# Tuning a nanobody against a staphylococcal phage envelope protein

The target is a phage envelope protein from Staphylococcus, or possibly one domain of it. The site spans a set of strands and their adjoining loops.

Target sequence: MKFTKFNLKQALNSEVSTADFPETLKKIRECSVAKYVYDVKKGIYTFTNQDGDEIHIEGNSTSIIIPRHVDKTAFNEVLQASRAGEFTFDEFCNRAASFGIASWLVDLIHFNTTYFSKSGDVVKIVEIPKN

Starting nanobody, numbered sequentially rather than by an antibody scheme: QVQLVESGGGLVQAGDSLTLSCAASGRTSSIHYMGWFRQHPGKEREFVASISTGTGKTYYADSVKGRFTISRDDVKNMVYLQMNSLKPEDTAVYYCAALVVSFDDGGLKPRNYWGQGTQVTVSS

Predicted complex (target, then binder):
């Protein structure tokens, strides 16, 4: 599929719960995405292809004030619940924000997600199953 | 803010070996991955190999796995690609790449930096 805003919105709109994340990522990768960042405060996706072209897509911003201190134990519990499908994407973002997560980088070359604090520190790296 | 300089390309015969080198300079502390991509004539760049600067984990495209080995010298900010059992289909311009993840007032900014490329030609 082509690297276009329309195709990426279609991929994102197919997600019902956070349990759908692996299938959503497959659809995003099929749009020629190499990586993307989600900014929790702004509610913005920034998708990048291998040529460095960028597409910005707006989600829902959060009113949560992201603490500088990261509660990694609580965030790990949020991740486990997310995999079990307990959240919508917006609910996950709000929970992650409340525990100090400000953004994440989804890397579709290396098949992982890196979660970052408000100060830009790596909090956690999670593997994505390769299809 | 990051400069990458490749070396080691050239013309070789099928079955030969080559080592590519890449030196990184500038703001190298924010580099998350260093590696190699290649571009065949008329094709998009494709991933070849990379190494995580944080964990040392290595990654390979299926087409090169078992033949190519990536390694890194953290002190010198060098990455090496040992290419063994070269085939004519390995003919390409090889680009050193660094994924830099920076943070500023606009948030998290992942950016790839590229070298100028080095030609590898494998004749049959």
């Amino acid at each position: 599929m082509k690297f276009t805003k329309f195709n990426l919105k279609q991929a994102l709109n197919s997600e019902v719960s956070t349990a759908d994340f692996p299938e959503t990522l497959k659809k995003i990768r099929e749009c020629s995405v190499a990586k993307y960042v989600y900014d929790v405060k702004k509610g913005i996706y920034t998708f990048t292809n291998q040529d460095g072209d960028e597409i910005h897509i707006e989600g829902n911003s959060t009113s949560i004030i992201i603490p500088r201190h990261v509660d990694k134990t609580a965030f790990n519990e949020v991740l486990q619940a997310s995999r079990a499908g307990e959240f919508t994407f917006d609910e996950f973002c709000n929970r992650a924000a409340s525990f100090g997560i400000a953004s994440w980088l989804v890397d579709l070359i290396h098949f992982n997600t890196t979660y970052f604090s408000k100060s830009g520190d790596v909090v956690k790296i999670v593997e994505i199953p390769k299809n | 803010q990051v400069q990458l300089v490749e070396s080691g390309g050239g013309l070789v015969q099928a079955g030969d070996s080559l080592t590519l080198s890449c030196a990184a300079s500038g703001r190298t502390s924010s580099i998350h991955y260093m590696g190699w991509f290649r571009q065949h004539p008329g094709k998009e760049r494709e991933f070849v190999a990379s190494i995580s600067t944080g964990t040392g984990k290595t990654y390979y495209a299926d087409s090169v796995k078992g033949r190519f080995t990536i390694s890194r010298d953290d002190v010198k900010n060098m990455v090496y690609l040992q290419m063994n059992s070269l085939k004519p289909e390995d003919t390409a311009v090889y680009y050193c790449a660094a994924l830099v993840v920076s943070f500023d007032d606009g948030g998290l900014k992942p950016r790839n930096y590229w070298g100028q490329g080095t030609q590898v030609t494998v004749s049959s």

At the outset, the binder's CDR3 lies across target strand residues K35, V37, S103, L105 and F116, while CDR1 and CDR2 meet around H110 in a target loop. All structures and outcomes here come from computational prediction, without experimental confirmation. Each round mutates the running best and is compared with it, and mutations carry forward only where stated.

## Round 1

The binder takes L to F at position 108 and N to S at position 112, both in CDR3. L108 rests against target V37, S103 and F116, while binder N112 grazes target K35. The pair is predicted to destabilize the complex severely. No reliable pose emerges, and although the larger ring may crowd the strands, neither mutation can be blamed alone.

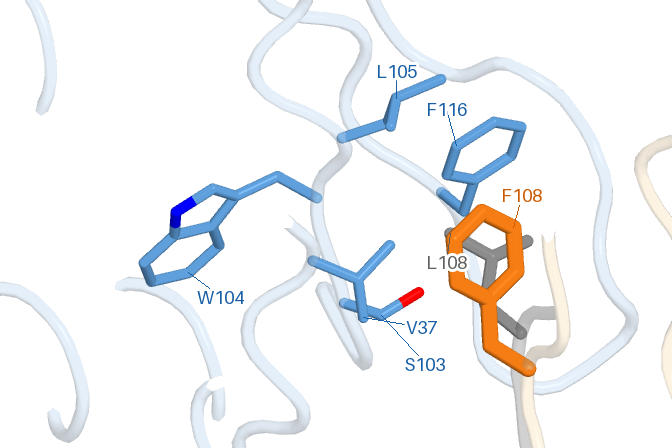
L to F at position 108, with the old side chain gray, the new one orange, and target residues including V37, S103 and F116 blue. Only one of the repeated predictions is pictured each time, with dashes for its possible hydrogen bonds; a bond that most other predictions lack is treated as absent in the text.

## Round 2

In CDR1, Y to I at position 33 replaces a tyrosine that leans on target H110 and hydrogen-bonds to target N112. The variant comes out far behind in the prediction. Its placement is uncertain, plausibly because isoleucine offers neither ring nor hydroxyl.

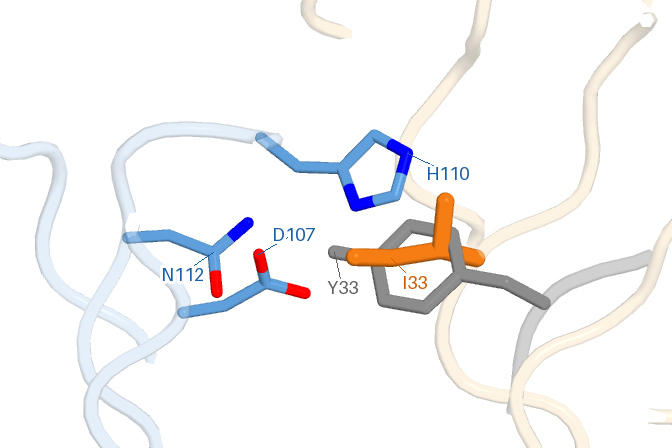
Y to I at position 33, beside target D107, H110 and N112.

## Round 3

K to R at position 57 alters the CDR2 residue that forms a salt bridge with target E127. This is computed to be strongly unfavorable. Arginine keeps the charge, so its broader tip may be the difficulty, but there is no dependable pose to confirm that.

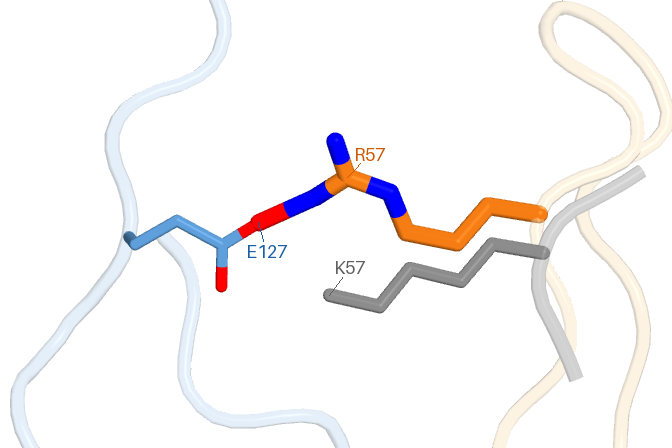
K to R at position 57, with target E127.

## Round 4

Y to T at position 33 puts a small polar residue where tyrosine meets target H110 and N112. The mutation is predicted to weaken binding greatly. The binder finds no convincing position, and threonine's hydroxyl probably sits too near the backbone to substitute for tyrosine's.

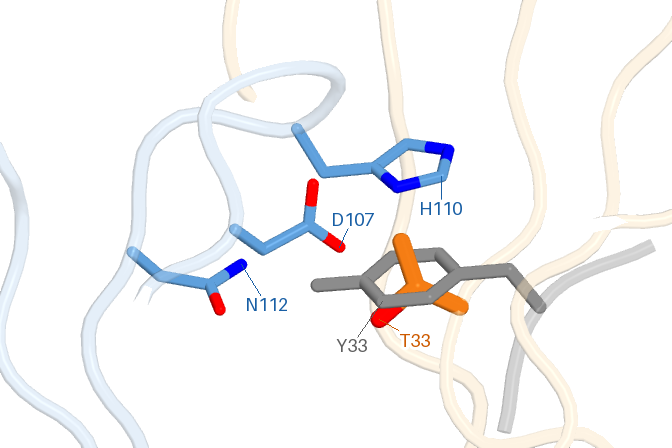
Y to T at position 33, near target D107, H110 and N112.

## Round 5

Next is L to S at position 108, where leucine covers target V37, S103 and F116. The modelled interface deteriorates sharply. The new contacts cannot be trusted, but a small polar serine would likely leave this largely hydrophobic patch unfilled.

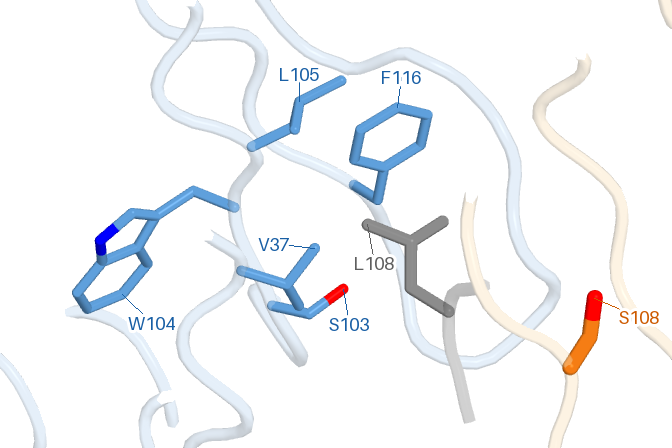
L to S at position 108, superimposed on the earlier design's pose, with target V37, S103 and F116.

## Round 6

G to V at position 107 adds a side chain to a CDR3 glycine that just brushes target D39. The change is predicted to stabilize the complex, and V107 joins the running best. Valine only skims target K42, so contacts explain little. It may instead restrict the backbone beside binder L108, helping the loop hold its bound shape.

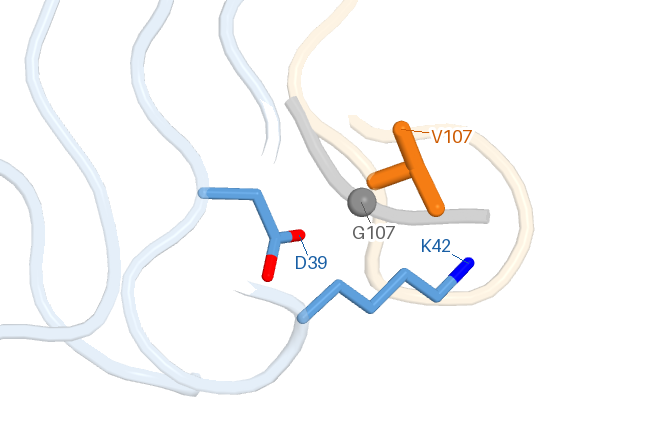
G to V at position 107, with target D39 and K42.

## Round 7

CDR3 receives L to Q at position 99, where leucine lies against target K35. The prediction puts this variant far behind. Glutamine makes only glancing contact with target K35, L105 and D107, although binder N112 gains a hydrogen bond to K35. Nonpolar packing along the lysine's hydrocarbon stem seems to matter more than that bond.

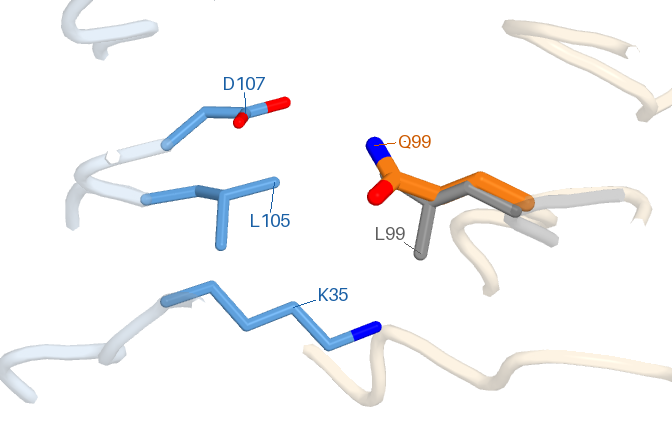
L to Q at position 99, among target K35, L105 and D107.

## Round 8

Y to D at position 33 substitutes a carboxylate for the ring that engages target H110 and N112. Binding is predicted to weaken drastically, and no pose is well defined. Nearby target D107 might repel aspartate, but losing tyrosine's ring and reach would account for all three replacements so far.

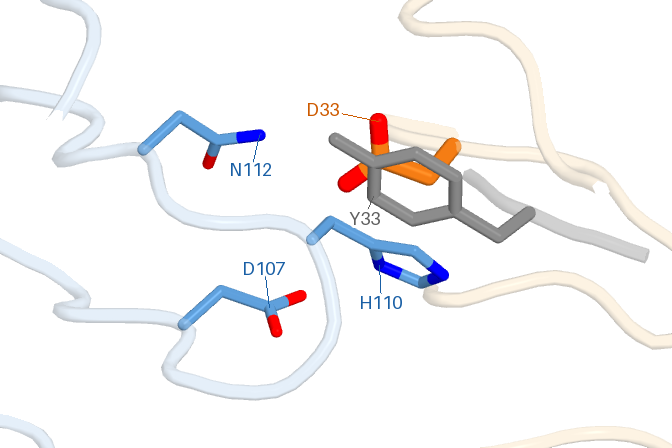
Y to D at position 33, alongside target D107, H110 and N112.

## Round 9

Y to I at position 59 in CDR2 comes with F to I at position 103 in CDR3. Binder Y59 contacts target H110, and binder F103 sits on the target's K118, S119 and G120 loop. Together they are computed to be highly unfavorable. The docking is unreliable, and losing either aromatic ring, or both, could be responsible.

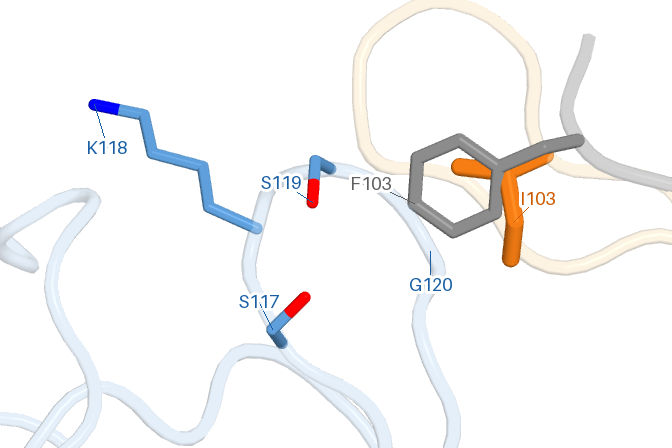
F to I at position 103, by target S117 through G120.

## Round 10

L to I at position 108 moves the branch point of the side chain facing target V37, S103 and F116. The variant comes out about level in the prediction and is not kept. Isoleucine retains packing only with F116, and binder F103 loses target K118. Given serine's result, a leucine-sized hydrophobe may matter more than its exact contacts.

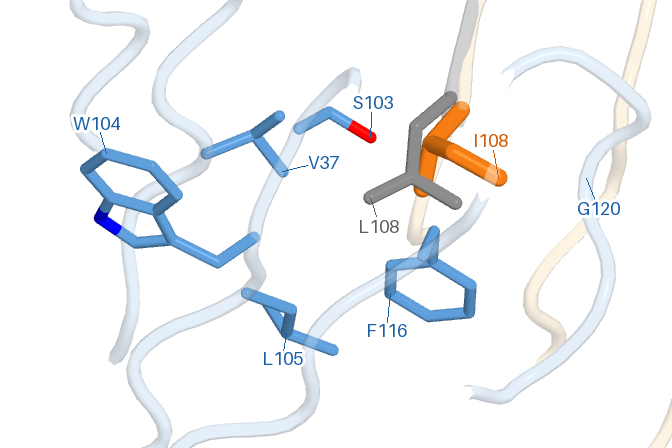
L to I at position 108, with target V37, S103, L105 and F116.

## Round 11

Y to F at position 59 removes the hydroxyl from the ring touching target H110. This is predicted to destabilize the complex substantially. Phenylalanine still meets H110, and binder K65 is no longer near the like-charged target K130, so the contacts do not explain the loss. The hydroxyl apparently contributes something they miss.

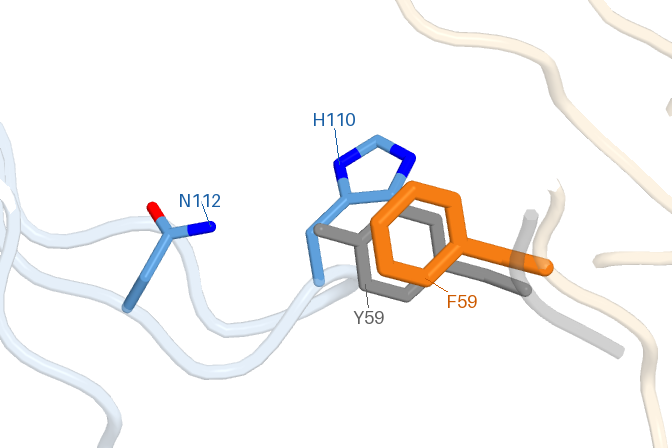
Y to F at position 59, beside target H110 and N112.

## Round 12

G to V at position 54 changes a CDR2 glycine with no consistent target contact. The modelled interface improves, and V54 is carried forward with V107. The new valine lightly touches target I125, binder H32 regains the packing against target F116 it had at the start, and binder K65 is no longer close to target K130. The benefit may be indirect, through a small resettling of the loops.

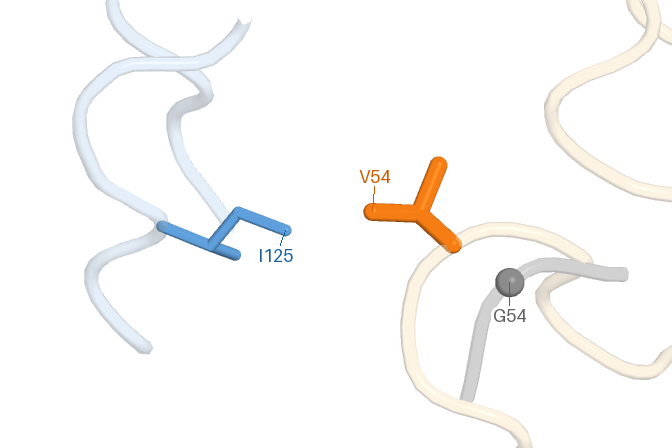
G to V at position 54, with target I125.

## Round 13

N to Y at position 112 enlarges a binder residue that scarcely reaches target K35. The result is computed to be roughly neutral, leaving the running best unchanged. Tyrosine packs against target K35 and I109, and binder framework residue F37 also reaches I109, but binder S50 loses its packing with target H110. These shifts may cancel.

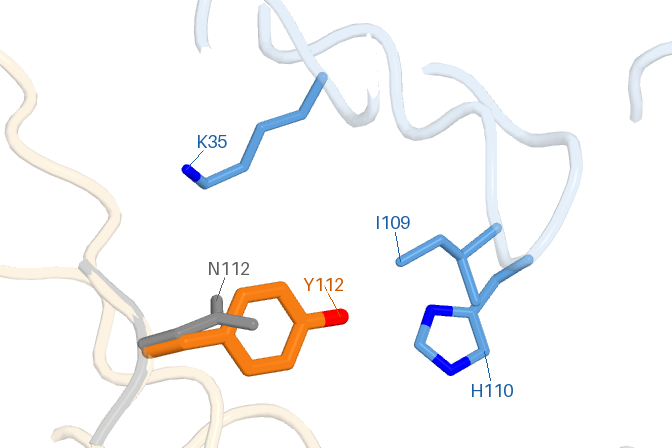
N to Y at position 112, near target K35, I109 and H110.

## Round 14

F to L at position 103 is paired with N to Y at position 112. In the running best, these binder residues rest on target G120 and graze target K35, respectively. The combination is predicted to strengthen binding, and both mutations are kept. L103 contacts target S119 and G120, binder Y112 and F37 meet target I109, and binder S50 keeps its packing. Since Y112 alone is neutral, leucine probably makes the difference, either by fitting the loop better or by cooperating with the tyrosine.

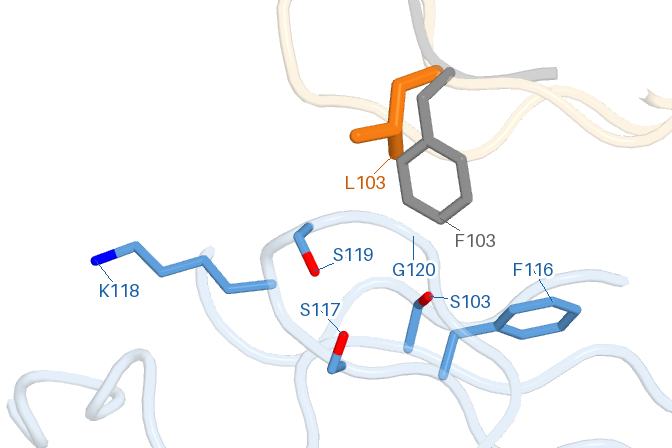
F to L at position 103, with target S103 and F116 through G120.

## Round 15

Y to H at position 59 swaps the tyrosine against target H110 for a smaller, more polar ring. It comes out far behind in the prediction. Histidine still packs with H110 and hydrogen-bonds to its backbone, while binder V54 settles onto target I125. However, binder H32 moves from target F116 to T114, and binder F37 and Y112 lose target I109. The binder may be shifting at the expense of hydrophobic packing.

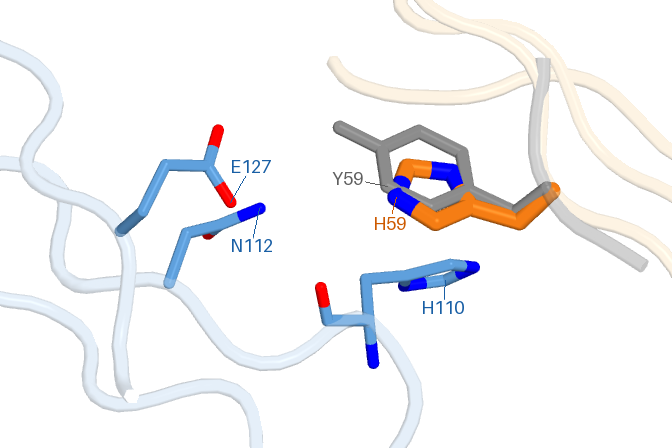
Y to H at position 59, with target H110, N112 and E127.

## Round 16

In CDR1, H to D at position 32 replaces a ring that lies against target F116. The mutation is computed to be very unfavorable. No credible pose results, possibly because a short, charged side chain is costly to bury against phenylalanine.

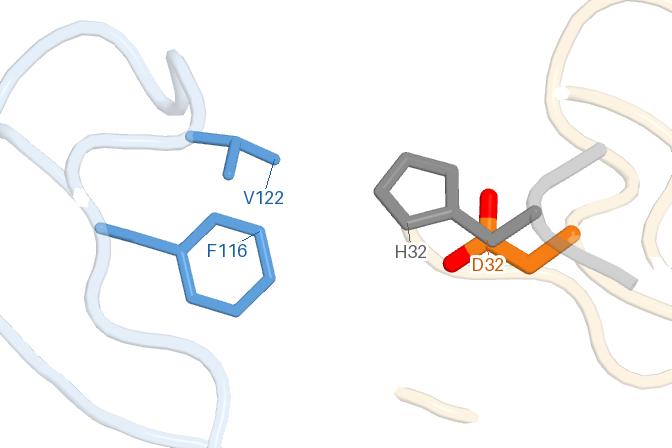
H to D at position 32, near target F116 and V122.

## What this target wants

The overall best is the round 14 design, which comes out far ahead of the start in the prediction and has a confidently modelled interface. It carries G to V at positions 54 and 107, F to L at position 103, and N to Y at position 112.

Final sequence: QVQLVESGGGLVQAGDSLTLSCAASGRTSSIHYMGWFRQHPGKEREFVASISTVTGKTYYADSVKGRFTISRDDVKNMVYLQMNSLKPEDTAVYYCAALVVSLDDGVLKPRYYWGQGTQVTVSS

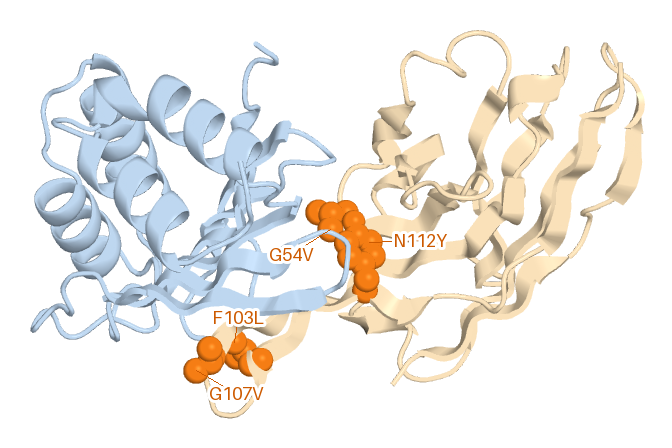
The whole final complex, with the target pale blue, the binder pale orange, and side chains that differ from the start as orange spheres.

Around target H110, the predictions favor tyrosines at binder positions 33 and 59, with S50 supplying a hydrogen bond alongside. They prefer lysine to arginine at position 57, opposite target E127, and histidine to aspartate at position 32, against target F116.

Across the strands they favor aliphatic side chains: leucine at position 99 on target K35, and leucine or isoleucine at position 108 on target F116. Binder V101 and P110 share this surface, and F37 and F47 cover target I109, though these positions go untested.

The predicted gains come at the margins, from valines replacing glycines 54 and 107 and from L103 together with Y112. The predictions argue against putting small polar or charged residues in the central packing positions, and against assuming that a conservative swap at position 57 or 59 is harmless.